A minibinder for a Paenisporosarcina Aha1-like protein

We started from a helical minibinder of 70 residues, modelled with its second and fourth helices against the target's strands and a loop reaching toward the loops beside them. The target was the Activator of Hsp90 ATPase homologue 1/2-like C-terminal domain-containing protein from an unclassified Paenisporosarcina. Every structure and every shift in binding came from computation, with nothing measured.

The target sequence: MSNQTFVYTTYIRTNPERLWQALTNSEDTERYFFGSKLQSSWKLGEYVSFFRAEKLDVTGELVEVIPYEKLSYTWSAPENPTLRNEPSVVTFSLKEMDDTVKLTLIHSNLAVSDIVDSSDTFLGANNGWPAIMSNLKSYLETGETLKAIQA

The starting binder: MEKTYTLEELIEEIKEKFKNYPKKLKEDLIEYLKKKYEGNEEKEMSAEELLKDADGEIARFLRSLFKLIQ

Co-folded model of the target and the binder:
């Protein structure tokens, strides 16, 4: 039994309110998150769902929602719905630093299979998140995502 | 022949296939299904029939469920 954690930290020239919007607004996620639309009431204990091409990709229970500071939810994929005793958990932490926000992503309770040892894929938490977060940074700072990062 | 399901069969499939899904999501999906079956325990419905009036998230969750159970 393996309990893996993936951590990604980046600094984005933006404000916490705009970054929060980008993490919670479907129009934004569709731009930087491999075409993913999301839907949620954003209320603690309710759920968030990610859809790509009108198919459910991920769903999770909101376990912490502190606007502009911290967003955490569980992470379950339909194609592999019961691969573990408990779902993995994604946590975003935002820290304002003048004209910049430090964004820390922690994806905990990952299985070994959630880590894909290949440099030529966006599969696995270790390949997907850096691509998504790099797109997010480019999108917020320039209005454009990275053309090389397409799903 | 198009496969059909009873309400009890679908509830058991949700518990198994969506074990790690949010509790509220499973409750919403089960409530939708109960409404479609109108309390008739012996009624059998196809995936097509169950999806006919579903919209938004419910339809997406149902499609995901049917993909997992055939």
């Amino acid at each position: 039994m393996s309990n893996q954690t993936f951590v990604y930290t980046t600094y984005i020239r933006t404000n916490p309110e705009r970054l929060w919007q980008a993490l919670t607004n479907s129009e934004d996620t569709e731009r930087y998150f491999f075409g993913s639309k999301l839907q949620s009431s954003w209320k603690l204990g309710e759920y968030v769902s990610f859809f790509r091409a009108e198919k459910l990709d991920v769903t999770g229970e909101l376990v912490e929602v502190i606007p502009y500071e911290k967003l955490s939810y569980t992470w379950s994929a339909p194609e592999n719905p019961t691969l573990r005793n408990e779902p993995s958990v994604v946590t975003f932490s935002l820290k304002e630093m003048d004209d910049t926000v430090k964004l820390t992503l922690i994806h905990s309770n990952l299985a070994v299979s959630d880590i894909v040892d290949s440099s030529d894929t966006f599969l696995g938490a270790n390949n997907g998140w850096p691509a998504i977060m790099s797109n997010l940074k480019s999108y917020l700072e320039t209005g454009e995502t990275l053309k090389a990062i397409q799903a | 022949m198009e496969k059909t399901y009873t309400l009890e069969e679908l509830i058991e499939e949700i518990k198994e296939k969506f074990k790690n899904y949010p509790k509220k999501l499973k409750e919403d999906l089960i409530e939708y299904l109960k409404k479609k079956y109108e309390g008739n325990e012996e009624k059998e419905m196809s995936a097509e029939e169950l999806l006919k009036d579903a919209d938004g998230e419910i339809a997406r969750f149902l499609r995901s469920l049917f993909k997992l159970i055939q």

The binder's loop, from Lys19 to Pro22, lay across target residues including Thr59, Ser76 and Arg84. Its second helix gathered around the target's Tyr47, while its fourth ran from the target's Gln39 past Phe51 and Leu56 toward Pro81. Each round made one replacement in the best binder so far, which I'll call the working design.

1. We began with tyrosine in place of Glu57, a fourth-helix residue that rested against the target's Gln39 and Tyr47. The prediction was a far worse binder. No reliable pose emerged, so I could only infer that a bulky ring suited this partly polar spot poorly.

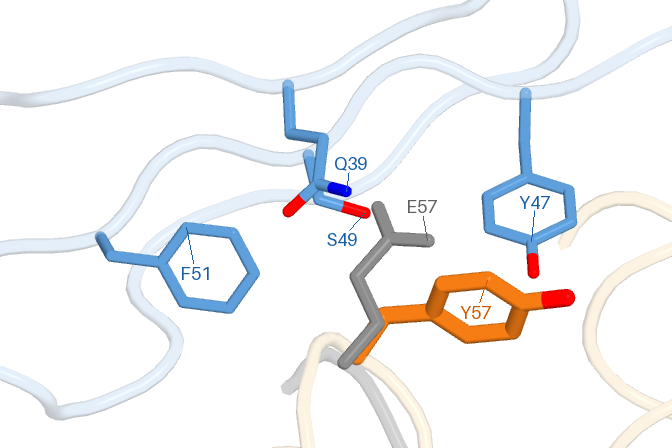
Tyrosine (orange) in place of Glu57 (gray), laid onto the earlier design's pose, with target residues Gln39, Tyr47, Ser49 and Phe51 in blue. These views use one predicted model apiece and draw its polar contacts as dashes; the text follows the consensus of the predictions, so the two can differ.

2. Next came arginine in place of Asn20. This loop residue hydrogen-bonded through its backbone to the target's Ser76, bonded to the backbone of target Arg84, and touched nearby Glu86 and Pro87. The computed verdict was that this destabilized binding. The variant could not be placed with confidence; perhaps arginine was too long to reproduce the small amide's close fit.

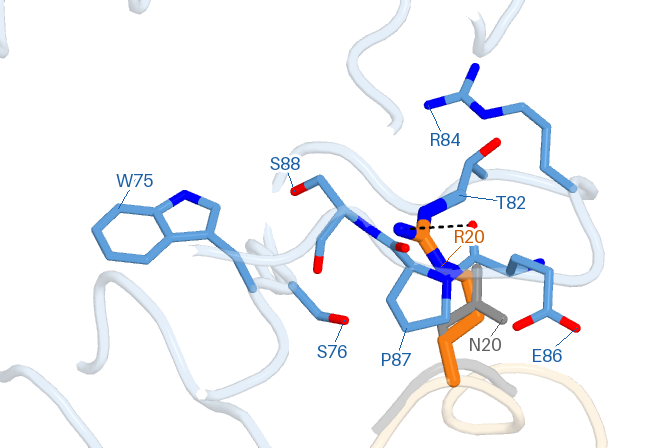
Arginine in place of Asn20, with target residues including Ser76, Arg84, Glu86 and Pro87.

3. This round put arginine in place of Glu57, beside the target's Gln39 and Tyr47. Incorporating it was predicted to reduce affinity. The pose was uncertain, and either the added length or the positive charge might have been responsible.

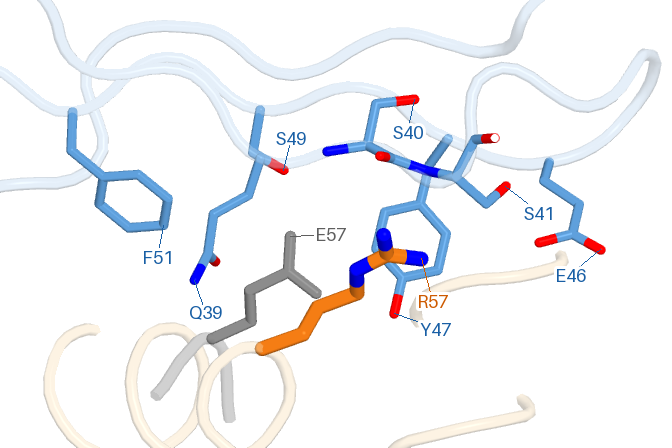
Arginine in place of Glu57, with target residues including Gln39, Glu46, Tyr47 and Phe51.

4. In the first helix we had serine in place of Glu16, which only grazed the target's Thr82. By prediction this was probably a neutral change, and it was not kept. Serine grazed the same threonine, suggesting that neither side chain contributed much.

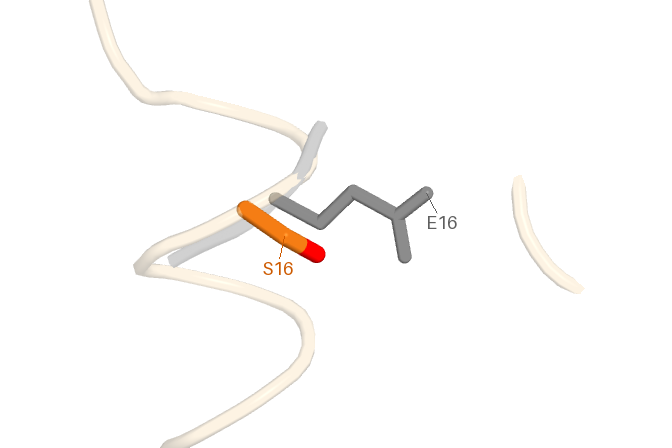
Serine in place of Glu16, with no target residue near enough to draw.

5. Then came phenylalanine in place of Leu25, which sat in the second helix against the target's Tyr47 and Thr59. The replacement was modelled as destabilizing for binding. There was no dependable pose to inspect, but a rigid ring may not have fitted the space that branched leucine filled.

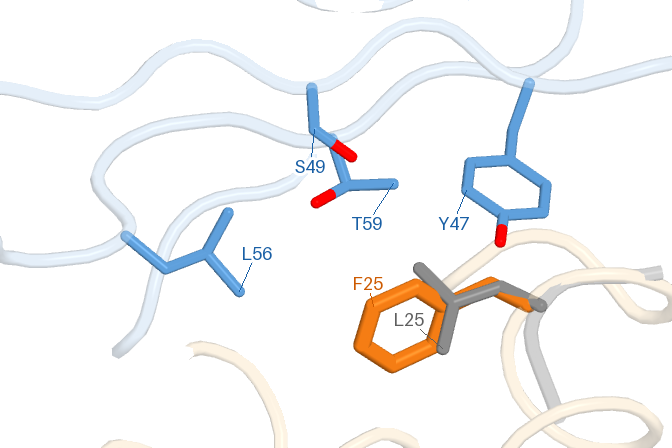
Phenylalanine in place of Leu25, with the target's Tyr47, Ser49, Leu56 and Thr59.

6. Next door, phenylalanine went in place of Lys24, which leaned on the target's Tyr47. This was expected to reduce affinity sharply. With the pose unresolved, my guess was that flexible lysine could lie along the tyrosine with its charge in water, as phenylalanine could not.

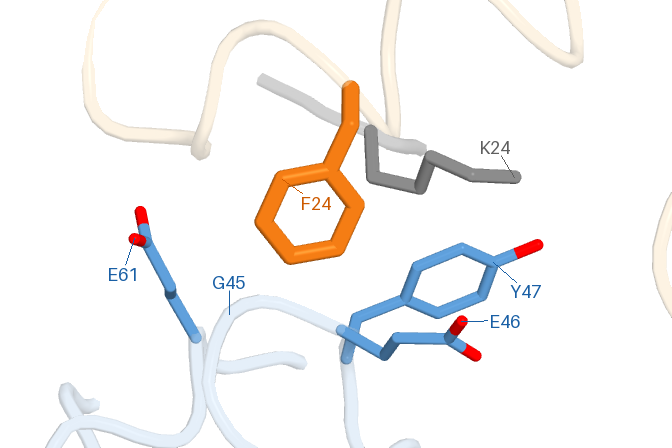
Phenylalanine in place of Lys24, laid onto the earlier pose, with the target's Gly45, Glu46, Tyr47 and Glu61.

7. In the fourth helix we had tyrosine in place of Phe61, whose ring touched the target's Tyr47 and Leu56. The prediction was a far better binder, and it became the working design. Tyrosine kept those contacts, reached the target's Ser49 and Phe51, and hydrogen-bonded to that serine. The binder's Ser64 also settled against target Leu56. The hydroxyl probably supplied a polar anchor while preserving the ring's packing.

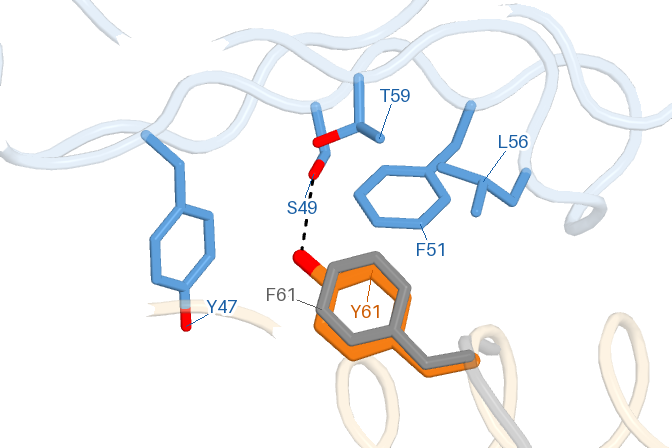
Tyrosine in place of Phe61, with the target's Tyr47, Ser49, Phe51, Leu56 and Thr59.

8. Beside it came lysine in place of Arg60, which lay against the target's Phe51 and Glu54 and formed a salt bridge with the latter. The computed verdict was stabilizing for binding, and lysine was carried forward. It made the same contacts, salt bridge included, so these did not explain the gain.

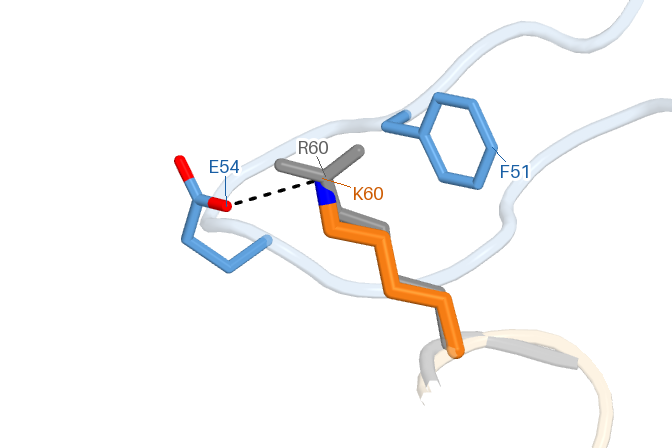
Lysine in place of Arg60, with the target's Phe51 and Glu54.

9. Back in the loop, alanine went in place of Pro22, which nestled against the target's Tyr47, Thr59, Gly60 and Glu61. Incorporating it was predicted to reduce affinity greatly, and no trustworthy pose remained. Proline restricts the backbone, so its removal probably cost both packing surface and loop shape.

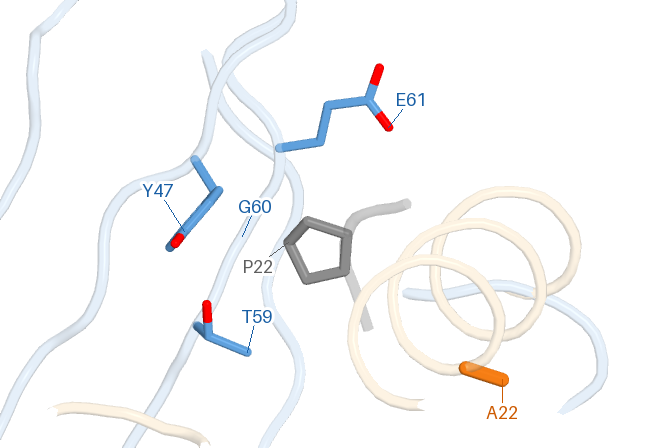
Alanine in place of Pro22, laid onto the earlier pose, with the target's Tyr47, Thr59, Gly60 and Glu61.

10. This round put leucine in place of Glu57, which by now touched the target's Gln39 and Phe51. The modelling pointed to a worse binder. Leucine kept both neighbours, but the binder's Tyr61 lost the target's Tyr47 and Phe51 and instead touched and hydrogen-bonded to Thr59. A nonpolar, branched residue here may have disturbed the aromatic packing one helical turn away.

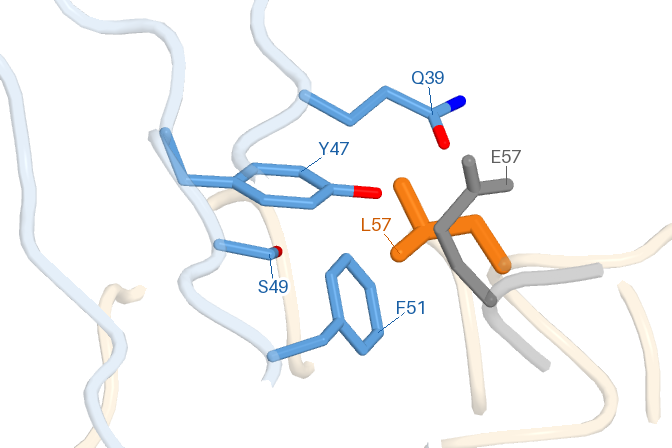
Leucine in place of Glu57, with the target's Gln39, Tyr47, Ser49 and Phe51.

11. We then had glutamine in place of Glu57, again starting from contacts with the target's Gln39 and Phe51. The predicted verdict was neutral for binding, so glutamate stayed. Glutamine held the same contacts. Set beside tyrosine, arginine and leucine, it suggested that shape and polarity mattered more here than negative charge.

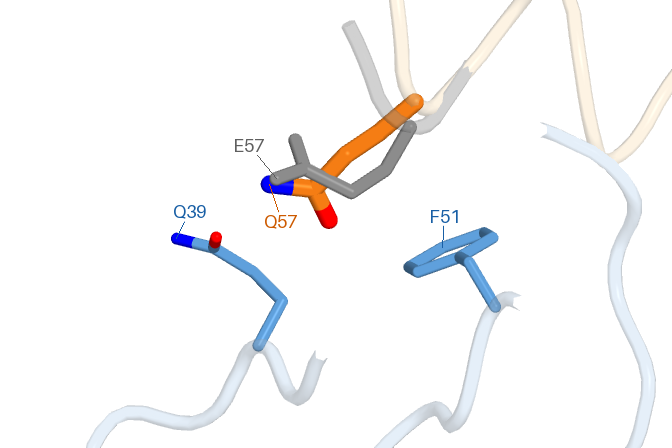
Glutamine in place of Glu57, with the target's Gln39 and Phe51.

12. Next was threonine in place of Tyr21, a loop residue lying across the target's Leu56, Thr59 and Ser76. This was computed to reduce affinity. Threonine barely reached that serine, and the binder shifted: its Phe18, Lys23 and Glu57 found new contacts, while Glu57 left target Gln39 and the binder's Lys60 lost its packing against target Phe51 and Glu54. The large ring had probably helped to seat the binder.

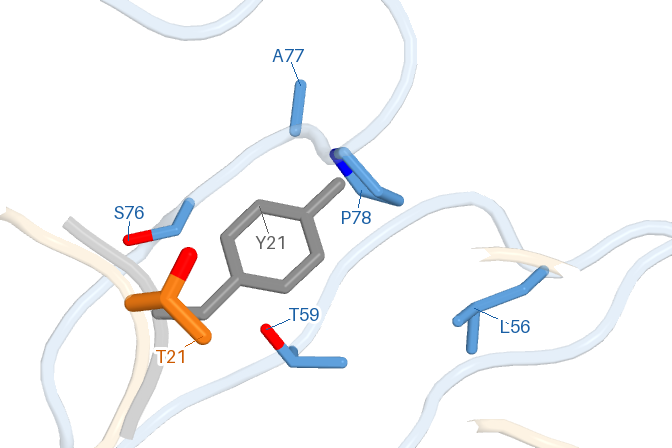
Threonine in place of Tyr21, with the target's Leu56, Thr59, Ser76, Ala77 and Pro78.

13. In the first helix came tyrosine in place of Lys17, which rested on the target's Pro81. The prediction was a much worse binder. Aromatic rings often stack well on proline, but this variant gave no credible pose from which to read a cause.

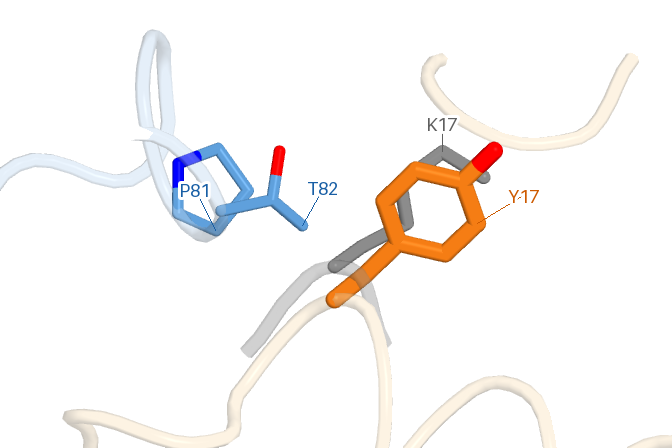
Tyrosine in place of Lys17, with the target's Pro81 and Thr82.

14. At that same contact with target Pro81, arginine went in place of Lys17. It was modelled as strongly destabilizing for binding. Arginine only brushed the target's Pro81 and Thr82, so positive charge alone was apparently not enough.

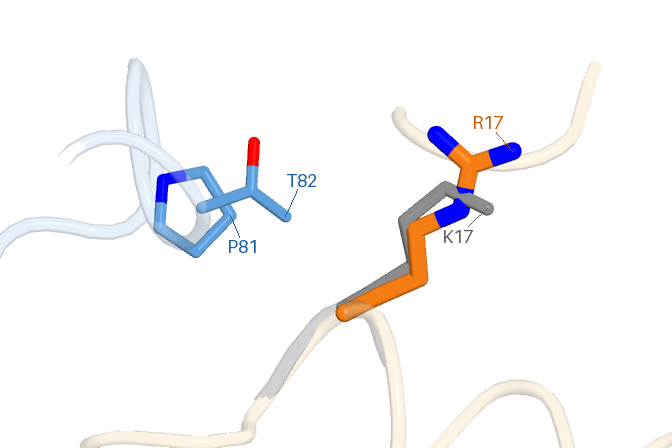
Arginine in place of Lys17, with the target's Pro81 and Thr82.

15. Then we had leucine in place of Lys17, still the neighbour of target Pro81. Incorporating it was predicted to cut affinity steeply. Leucine scarcely reached the proline. Although the binder's Asn20, Glu57 and Tyr61 gained contacts, its Tyr21 lost target Leu56, and its Tyr61 lost target Tyr47 and Phe51. Lysine's particular reach and shape seemed to matter, though so modest a contact did not fully explain three large losses.

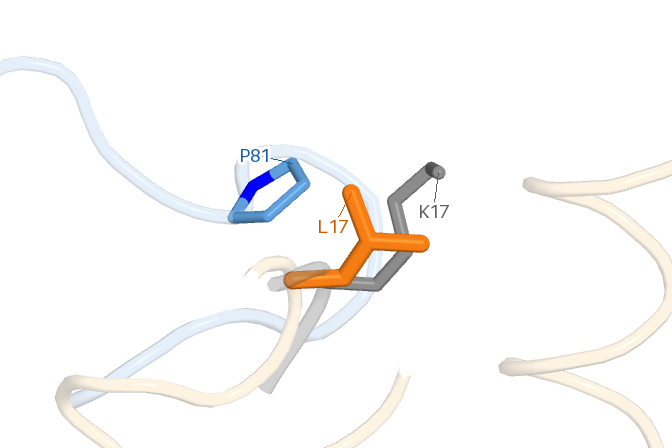
Leucine in place of Lys17, with the target's Pro81.

16. This round put methionine in place of Tyr21, whose ring covered the target's Leu56, Thr59 and Ser76. By prediction it was a worse binder. Methionine touched the target's Thr59, Ser76 and Pro78 but missed Leu56. Threonine had missed it too, suggesting that the patch needed tyrosine's broad ring to span it.

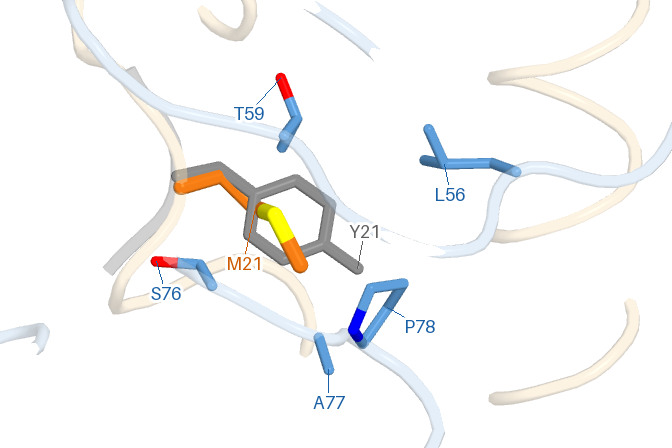
Methionine in place of Tyr21, with the target's Leu56, Thr59, Ser76, Ala77 and Pro78.

17. Near the end of the fourth helix came glutamate in place of Lys67, whose positive charge sat close to the target's Lys55. The computed verdict was stabilizing for binding, and the replacement joined the working design. Glutamate formed a salt bridge with that target lysine, and the binder's Tyr21 gained contact with target Ala77. Turning repulsion into attraction was the likely benefit.

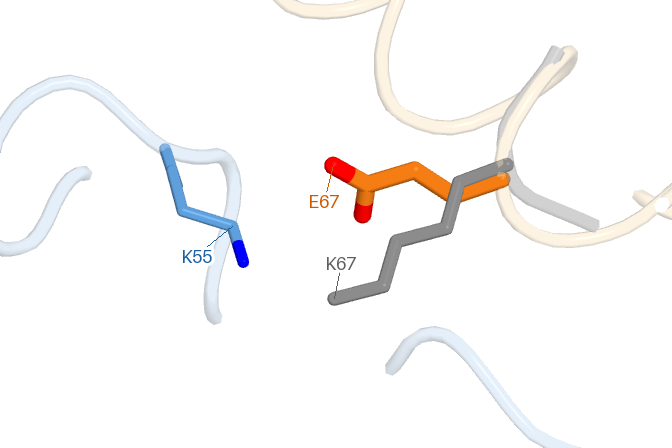
Glutamate in place of Lys67, with the target's Lys55.

18. In the second helix we had glutamate in place of Asp28, which hydrogen-bonded to the target's Tyr47. This was expected to leave affinity about the same, and aspartate stayed. Glutamate kept the bond and added packing on the tyrosine, while the binder's Lys24 gained a salt bridge to target Glu46. Perhaps the cost of ordering a longer side chain offset those additions.

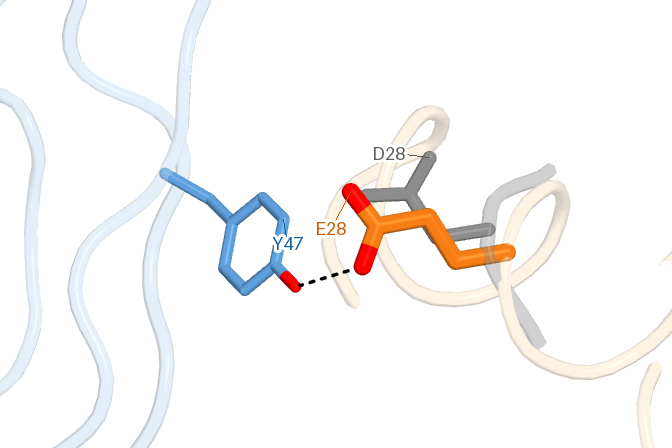
Glutamate in place of Asp28, with the target's Tyr47.

19. In the loop, tyrosine went in place of Lys19, which hydrogen-bonded to the target's backbone at Pro81 and Arg84. The modelling indicated a worse binder. Tyrosine bonded to and lay against Arg84, but the bond to Pro81 disappeared. The binder's Asn20 also lost its bond to target Arg84 and its contacts with Glu86 and Pro87, so the ring probably unsettled its neighbour.

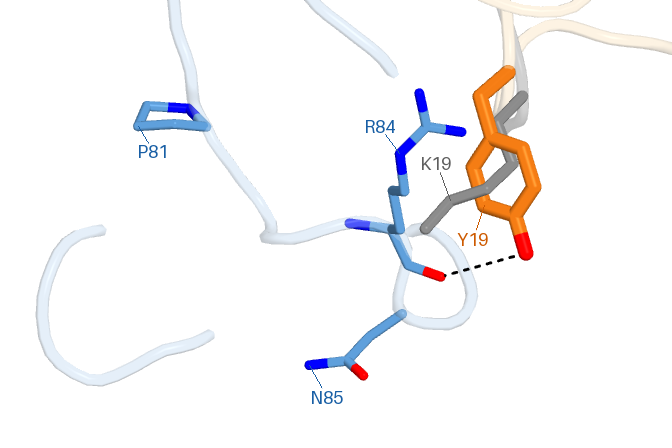
Tyrosine in place of Lys19, with the target's Pro81, Arg84 and Asn85.

The best design overall was therefore the one from round 17, carrying tyrosine in place of Phe61, lysine in place of Arg60 and glutamate in place of Lys67. It was predicted to bind far better than the starting design, with a confidently modelled interface.

Its sequence: MEKTYTLEELIEEIKEKFKNYPKKLKEDLIEYLKKKYEGNEEKEMSAEELLKDADGEIAKYLRSLFELIQ

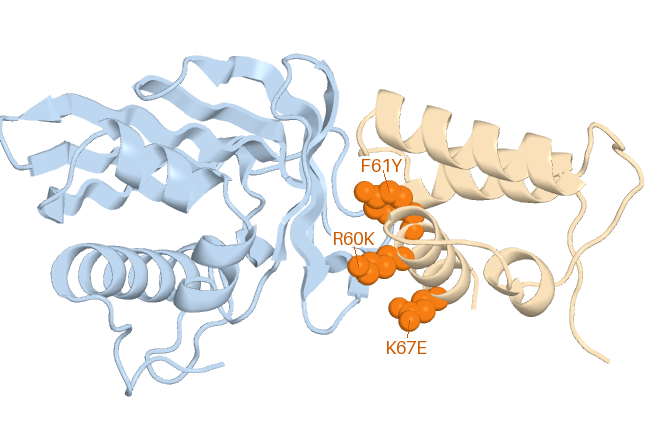
The final complex, with the target in pale blue, the binder in pale orange, and the binder's changed side chains, Lys60, Tyr61 and Glu67, as orange spheres.

So what did this target want from a binder? Along the fourth helix, the predictions favored tyrosine at 61, with its ring among the target's Tyr47, Phe51 and Leu56 and a hydrogen bond to Ser49. They also favored complementary charges: lysine at 60 facing target Glu54, and glutamate at 67 facing target Lys55. Binder position 57 did best with a medium-sized polar side chain, either glutamate or glutamine.

Elsewhere, the predictions favored keeping what was there. In and beside the binder's loop, that meant lysines at 17 and 19 near target Pro81, a compact hydrogen-bonding asparagine at 20, a broad tyrosine at 21 and a rigid proline at 22. Around the target's Tyr47, it meant lysine at binder position 24, leucine at 25 and either acidic residue at 28.

The predictions argued against new aromatic rings at binder positions 17, 19, 24, 25 and 57, against arginine at 17, 20 and 57, and against leucine at 17 and 57. They also disfavored giving up the rings at 21 and 22, or leaving a positive charge beside the target's Lys55.